Interviewer: The target is an SRPBCC family protein from Streptomyces: MSKTVSESIEIQAPPKAVYDAVTNVADMGRWSPECTGAAVESPAVRVGMRFTGHNNSAKGRPWNTNCTVTQADDARRFTFDVARIGLSIATWSYAFEPIGDGRATKVTETWTDSRGSIMHFIGPRVSGVHDRATHNRQTMKVTLQRLKEALESPGRSTA

The starting antibody Fv, numbered sequentially along its heavy chain (HC) and light chain (LC), is: VH: EVQLVQSGAEVKKPGSSVKVSCKASGGSFSDDVFSWVRQAPGQGLEWMGGIFSFLGVINYAQKFQGRVTITADESTSTAYMELSSLRSEDTAVYYCARDTMDGILDSHSWGQGTLVTVSS VL: NFMLTQPHSVSESPGKTVTISCTRSSGSFGSNNVYWYQQRPGSAPTTVIYRDNERPSGVPDRFSGSIDSSSNSASLTISGLKTEDEADYYCQSLDKSTINFVFGGGTKLTVL

Predicted starting complex, target first:
Amino acid sequence: MSKTVSESIEIQAPPKAVYDAVTNVADMGRWSPECTGAAVESPAVRVGMRFTGHNNSAKGRPWNTNCTVTQADDARRFTFDVARIGLSIATWSYAFEPIGDGRATKVTETWTDSRGSIMHFIGPRVSGVHDRATHNRQTMKVTLQRLKEALESPGRSTA
Amino acid sequence: EVQLVQSGAEVKKPGSSVKVSCKASGGSFSDDVFSWVRQAPGQGLEWMGGIFSFLGVINYAQKFQGRVTITADESTSTAYMELSSLRSEDTAVYYCARDTMDGILDSHSWGQGTLVTVSS
Amino acid sequence: NFMLTQPHSVSESPGKTVTISCTRSSGSFGSNNVYWYQQRPGSAPTTVIYRDNERPSGVPDRFSGSIDSSSNSASLTISGLKTEDEADYYCQSLDKSTINFVFGGGTKLTVL
Repeated sequence: MSKTVSESIEIQAPPKAVYDAVTNVADMGRWSPECTGAAVESPAVRVGMRFTGHNNSAKGRPWNTNCTVTQADDARRFTFDVARIGLSIATWSYAFEPIGDGRATKVTETWTDSRGSIMHFIGPRVSGVHDRATHNRQTMKVTLQRLKEALESPGRSTA
Repeated sequence: EVQLVQSGAEVKKPGSSVKVSCKASGGSFSDDVFSWVRQAPGQGLEWMGGIFSFLGVINYAQKFQGRVTITADESTSTAYMELSSLRSEDTAVYYCARDTMDGILDSHSWGQGTLVTVSS
Repeated sequence: NFMLTQPHSVSESPGKTVTISCTRSSGSFGSNNVYWYQQRPGSAPTTVIYRDNERPSGVPDRFSGSIDSSSNSASLTISGLKTEDEADYYCQSLDKSTINFVFGGGTKLTVL
């Protein structure tokens, strides 16, 4: 069974502003504790767009993820699939819900572990499969908090 | 540069087993995909199985299921392939290959090969 | 459970361009799933293309990879052929349903 983790935060910015910040994937390093940046195919986000996330492990070793946008509903939802060797291993999704008059946004970040579905097809596990759910819950909280601080500061940075 | 160094050539009798080692340097072993590939004289490359570390599984080609065992020792950065019940058709060069997913150095390296000769 | 079919041999003159095909028998290649290897006689293979069309460091840009979805075929293209390119070339792809790598049968490139 696939594991799913969700975290939410309220941000005092309209859904469009939050959506634009999140979908500017080249800036992922501003939010994510693990991501150092991304290389994108094109400046405009759309379904099917590919980007490469650049990351550091806890040991300081760089590693990359191959990502494909699967949903890009302006100001409402942004979803991308993470793959390795062409296999989907995780899905990240962001939902943006307007609050009040639309001056604030409830942002829900969701991570789904797709590795369980792969293993269902190929047989028994070996030792060393790490449970990412607890780790990712913490990094997701950090990501959302950093996003909130950036969008609510007096000198709010926008692309 | 990423380097894979394999154990030396072996001559084996039919019915015995062989265990080939592949020591890796550079990159992240725990995120790697390691494959074992063989090549009989004058023939093409044939995938035997591999370690898919990011999934935590080891998988084998159906042809070798039940005869091949692939293991890894992370403390020494060494992968092993053991093939049992050897026959003359198993005479081949055995390669390890590594797909390092570190992104900046997306390197795919091959060991030098290990000749295993199964004499009749 | 799919097969990868390559021509047994191809030949071309120095300075010219050659294309080696790799046709998948069933199902689609998908994305980031095709690898190409060069093997000179007596040597271990080396990777010349990974993830469909990417080159490892040190591989000249005259090596390129592509996929044609309509024919369900991948291609390795080598332009500006040099005598040093004479080798066997193998395509490889992952069967996602079994998590097995599949090799093509190999193509012997002769540079005349």

Designer: All structures and outcomes here are computed predictions about the interface, not measurements.

Interviewer: The first design is HC Phe54Leu + LC Thr98Phe. HC Phe54 rests against target Arg84, Ile85, Leu87 and Ile89, while LC Thr98 grazes target Ile122. Is this a predicted upgrade over the start?

Designer: No, a large downgrade, with no reliable binding pose. Leucine may not fill the ring's space, but either edit could be responsible.

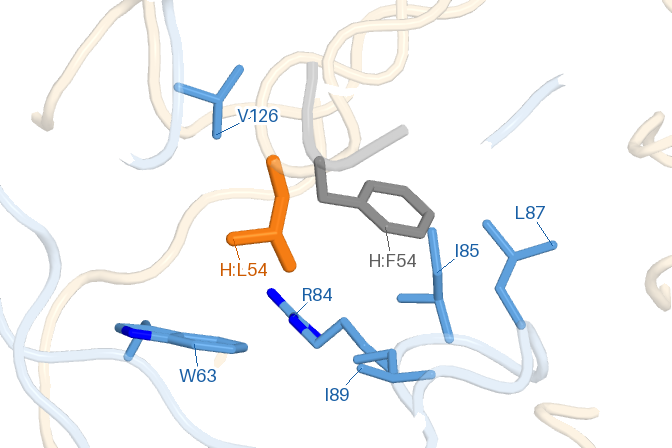
HC Phe54Leu near target Arg84, Ile85, Leu87 and Ile89, with the old side chain gray, the new one orange and target residues blue. Each close-up shows one of several predicted models, with close polar atoms joined by dashes; only those that persist from model to model count as bonds in the text.

Interviewer: HC Phe54Trp + HC Gly56Gln enlarges that ring and replaces a glycine whose backbone hydrogen-bonds to that of target Val126. What happens to the modelled bound state?

Designer: It is greatly destabilised, and the pose is uncertain. Either larger residue might crowd this loop against the target.

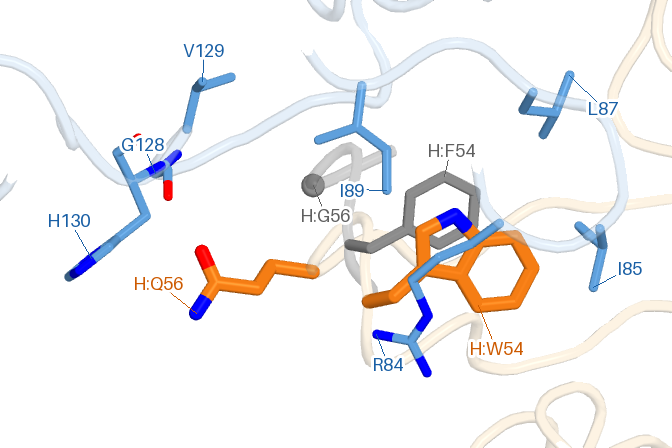
HC Phe54Trp + HC Gly56Gln with target Arg84, Ile85, Gly128 and Val129.

Interviewer: HC Phe54Ile + HC Val57Trp changes the same ring and a valine lying against target Met119 and Ile122. Would it bind better or worse?

Designer: Far worse, the prediction says. No dependable pose emerges, so I can only suspect that hydrophobic side chains also need a matching shape here.

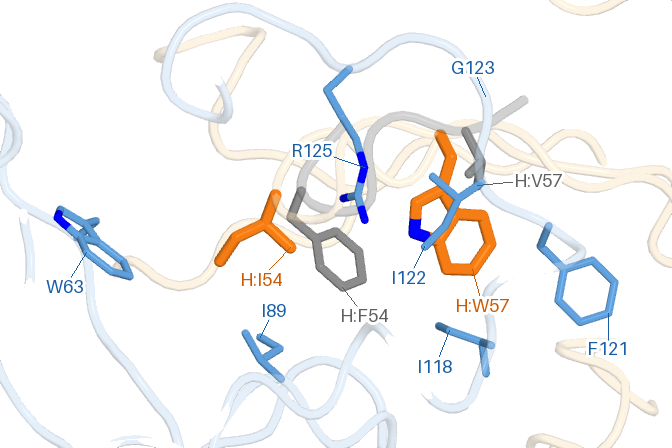
HC Phe54Ile + HC Val57Trp with target Trp63, Ile89, Ile118 and Ile122.

Interviewer: In HC Gly27Gln + LC Leu94Trp, the old glycine brushes target Arg61, and the leucine meets target Ile85 and Leu87. Is predicted binding better, or not?

Designer: It's worse, and the antibody's placement is unclear. Tryptophan may be too bulky beside that target loop, though its effect isn't isolated.

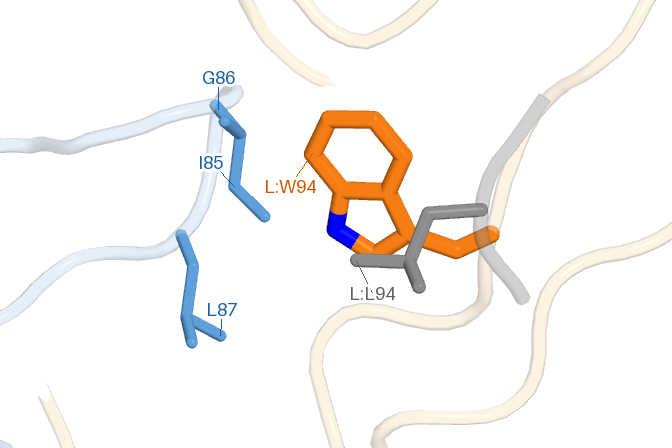
LC Leu94Trp with target Ile85, Gly86 and Leu87.

Interviewer: Take LC Ser97His + LC Ile99Leu. The serine skims target Phe121, and the isoleucine nestles among target Leu87, Ile118 and Ile122. Is that an upgrade?

Designer: No, a predicted sideways move, so the start remains the current lead. Histidine finds no steady partner, and leucine keeps only target Ile122. Hydrogen bonds from LC Arg51 to target Asn66 and LC Lys96 to target Gly86 also disappear. The contacts don't explain why these losses are tolerated.

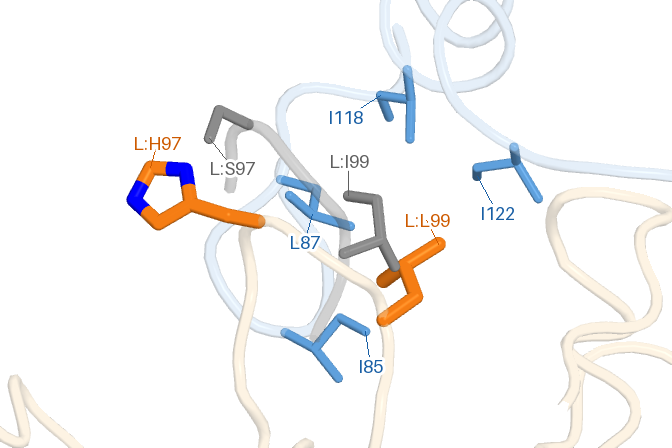
LC Ser97His + LC Ile99Leu with target Leu87, Ile118 and Ile122.

Interviewer: HC Gly56Ser + LC Thr98Ser alters the glycine bonded to target Val126 and the threonine grazing target Ile122. How would you characterise its impact?

Designer: The modelled bound state is destabilised, with no trustworthy pose. Perhaps the HC loop needs a backbone shape that glycine adopts most easily, although the LC edit may contribute.

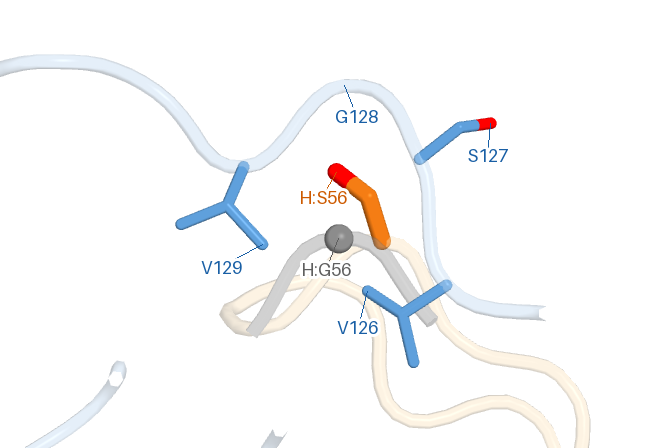
HC Gly56Ser with target Val126, Ser127, Gly128 and Val129.

Interviewer: With HC Val57Leu + HC Asn59Tyr, the valine against target Met119 and Ile122 grows, as does an asparagine just reaching that same Ile122. Better or worse than the current lead?

Designer: Much worse in the prediction. The pose is unresolved, but there may be little spare room along this target helix.

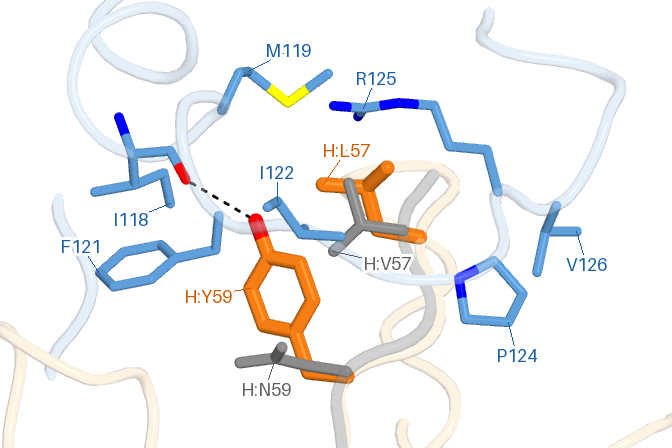
HC Val57Leu + HC Asn59Tyr with target Met119, Ile122 and Val126.

Interviewer: HC Phe52Asp + HC Gly56Ile replaces a ring resting on target Ile85 and the glycine bonded to target Val126. Is binding expected to improve?

Designer: No, it's far worse, without a convincing pose. A charge beside a hydrophobic side chain could be costly, and so could a branched residue in place of glycine.

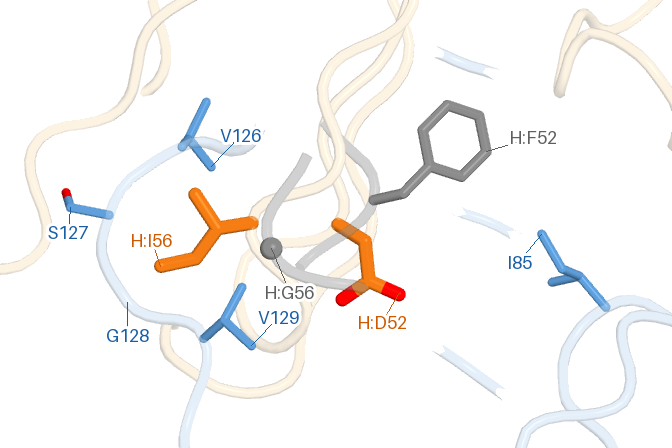
HC Phe52Asp + HC Gly56Ile laid onto the earlier design's pose, with target Ile85, Val126 and Ser127.

Interviewer: LC Asn33Phe + LC Tyr35Met changes residues that only brush target Ile85. Is it an upgrade?

Designer: No, predicted binding is about level, and the start stays. Phenylalanine leans on target Gly86, LC Lys96 stops packing there, and methionine has no consistent contact. That may amount to an even trade.

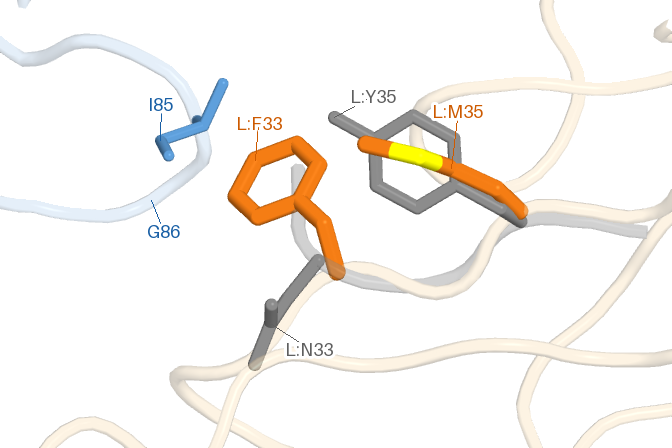
LC Asn33Phe + LC Tyr35Met with target Ile85 and Gly86.

Interviewer: In HC Met101Gln + HC Asp102Glu, the methionine sits against target Ile85, and the aspartate lightly touches target Trp63 and Asn64. How does the bound state respond?

Designer: It is predicted to be stabilised, and this design becomes the current lead. HC Gln101 meets target Trp63 and Arg84 and forms a backbone-to-backbone hydrogen bond with target Asn64. HC Glu102 rests on target Pro62. Elsewhere, HC Asp99 gains a salt bridge and a backbone hydrogen bond to target Arg84, and HC Gly56 bonds to the backbone of target Ser127. The edited loop probably fits these partly polar strands better, though the credit belongs to the pair.

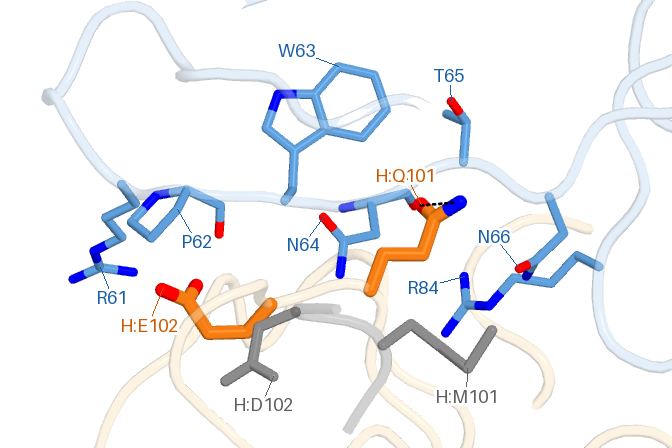
HC Met101Gln + HC Asp102Glu with target Pro62, Trp63, Asn64 and Arg84.

Interviewer: Now LC Asn32Trp + LC Leu94Ile. The asparagine hydrogen-bonds to target Arg50 and, backbone to backbone, target Gly86. The leucine touches target Ile85 and Leu87. Would this bind better or worse?

Designer: Far better by prediction, so both edits join the current lead. LC Trp32 keeps the backbone bond, spreads over target Arg50, Phe51, Asn66, Cys67 and Ala83, and hydrogen-bonds to target Thr68. LC Ile94 retains leucine's partners. Hydrogen bonds form from HC Gln101 to target Asn66 and HC Asp106 to target Asn64, while those from LC Asn53 to target Arg50 and LC Lys96 to target Gly86 go. The broad ring covering the strands is a plausible reason, but neither edit appears alone.

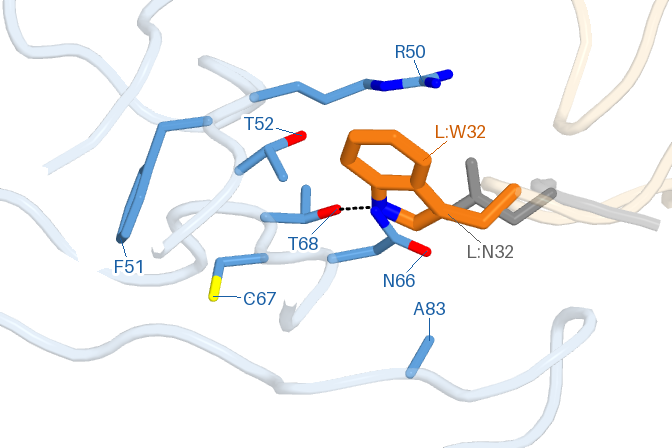
LC Asn32Trp with target Arg50, Phe51, Asn66, Cys67, Thr68 and Ala83.

Interviewer: Consider HC Ser28Thr + HC Phe54Gly. The serine contacts target Arg61. The phenylalanine lies against target Arg84, Ile85, Leu87 and Ile89, its backbone bonded to target Arg115. Is predicted binding better, or not?

Designer: It's far worse. Threonine keeps target Arg61, but glycine merely grazes target Arg125, and the pose shifts. Although HC Val57 gains target Ile118, HC Phe52, Leu55 and Ile58 lose their packing against target Ile85, Ile118 and Val126, respectively. I infer that the ring anchors the whole loop.

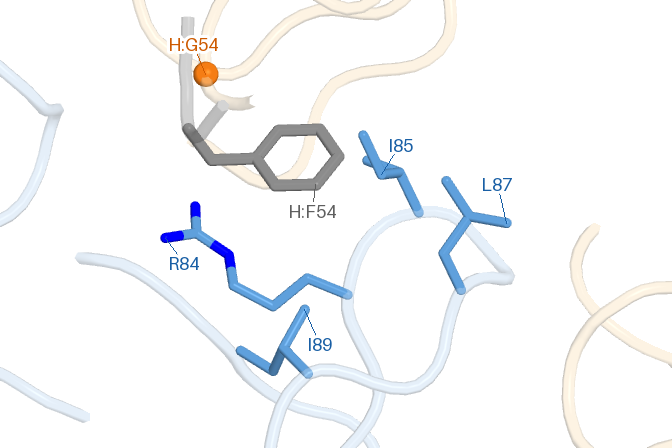
HC Phe54Gly with target Arg84, Ile85, Leu87 and Ile89.

Interviewer: HC Asp106Ser + LC Asn33Gly shortens an aspartate hydrogen-bonded to target Asn64 and an asparagine resting on target Gly86. An upgrade?

Designer: No, a sideways move in predicted binding, so neither is kept. Both new residues make only glancing contact, and HC Ser28 leaves target Arg61. LC Ser31 trades its hydrogen bond with target Arg50 for a backbone bond with target Gly86, while LC Asp52 and Ile94 gain packing. Those gains may offset the losses.

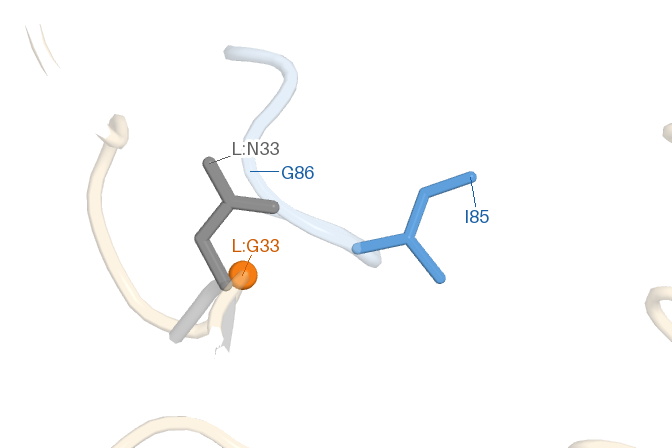
LC Asn33Gly with target Ile85 and Gly86.

Interviewer: HC Gln101Tyr + LC Trp32Tyr replaces the glutamine bonded to target Asn64, Asn66 and Arg84, and the tryptophan covering the patch around target Cys67 and Thr68. What is the impact on the bound state?

Designer: It is predicted to be destabilised. HC Tyr101 only rests against target Arg84, without glutamine's hydrogen bonds. LC Tyr32 keeps several contacts and bonds to the backbone of target Cys67, but loses target Phe51, Thr68 and Ala83. Both the lost polar network and the smaller ring may matter.

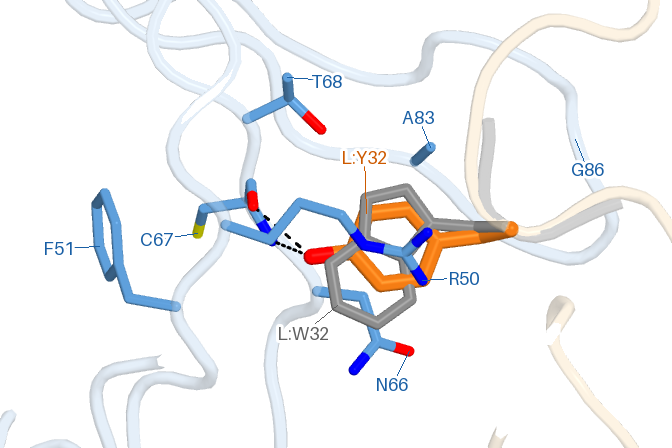
LC Trp32Tyr with target Arg50, Phe51, Asn66, Cys67 and Thr68.

Interviewer: Which design is best overall?

Designer: HC Met101Gln + HC Asp102Glu + LC Asn32Trp + LC Leu94Ile has a confidently modelled interface and is predicted to bind far better than the start: VH: EVQLVQSGAEVKKPGSSVKVSCKASGGSFSDDVFSWVRQAPGQGLEWMGGIFSFLGVINYAQKFQGRVTITADESTSTAYMELSSLRSEDTAVYYCARDTQEGILDSHSWGQGTLVTVSS VL: NFMLTQPHSVSESPGKTVTISCTRSSGSFGSWNVYWYQQRPGSAPTTVIYRDNERPSGVPDRFSGSIDSSSNSASLTISGLKTEDEADYYCQSIDKSTINFVFGGGTKLTVL

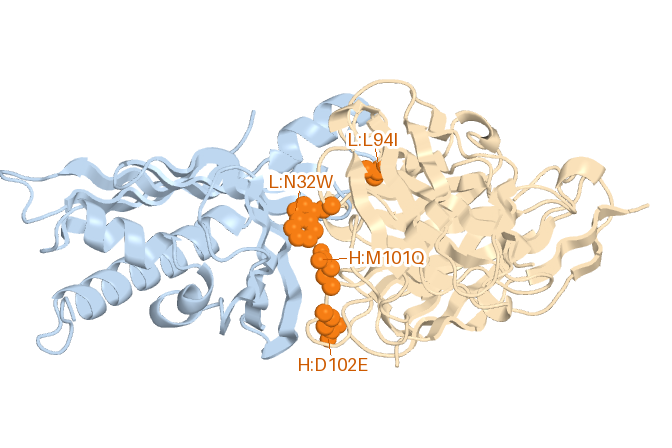
The whole final complex, with the target pale blue, the binder pale orange and side chains that differ from the start as orange spheres.

Interviewer: What does this target want from a binder?

Designer: The predictions favor closely fitted hydrophobic side chains around target Ile85 and Leu87: phenylalanines at HC 52 and 54, and aliphatic residues at LC 94 and 99. They favor keeping HC Leu55 and Val57 along the target helix, and HC Gly56 for backbone pairing with target Val126.

On the target's strands, they favor a broad, hydrogen-bonding tryptophan at LC 32, glutamine at HC 101 beside glutamate at HC 102, and acidic HC Asp99 and LC Asp52 facing target Arg84 and Arg50, respectively. LC 33 appears tolerant.

They disfavor replacing HC Phe54 or Gly56, enlarging HC Val57, putting aspartate at HC 52 or putting tryptophan at LC 94. Because the edits come in pairs, each single-position preference remains an inference.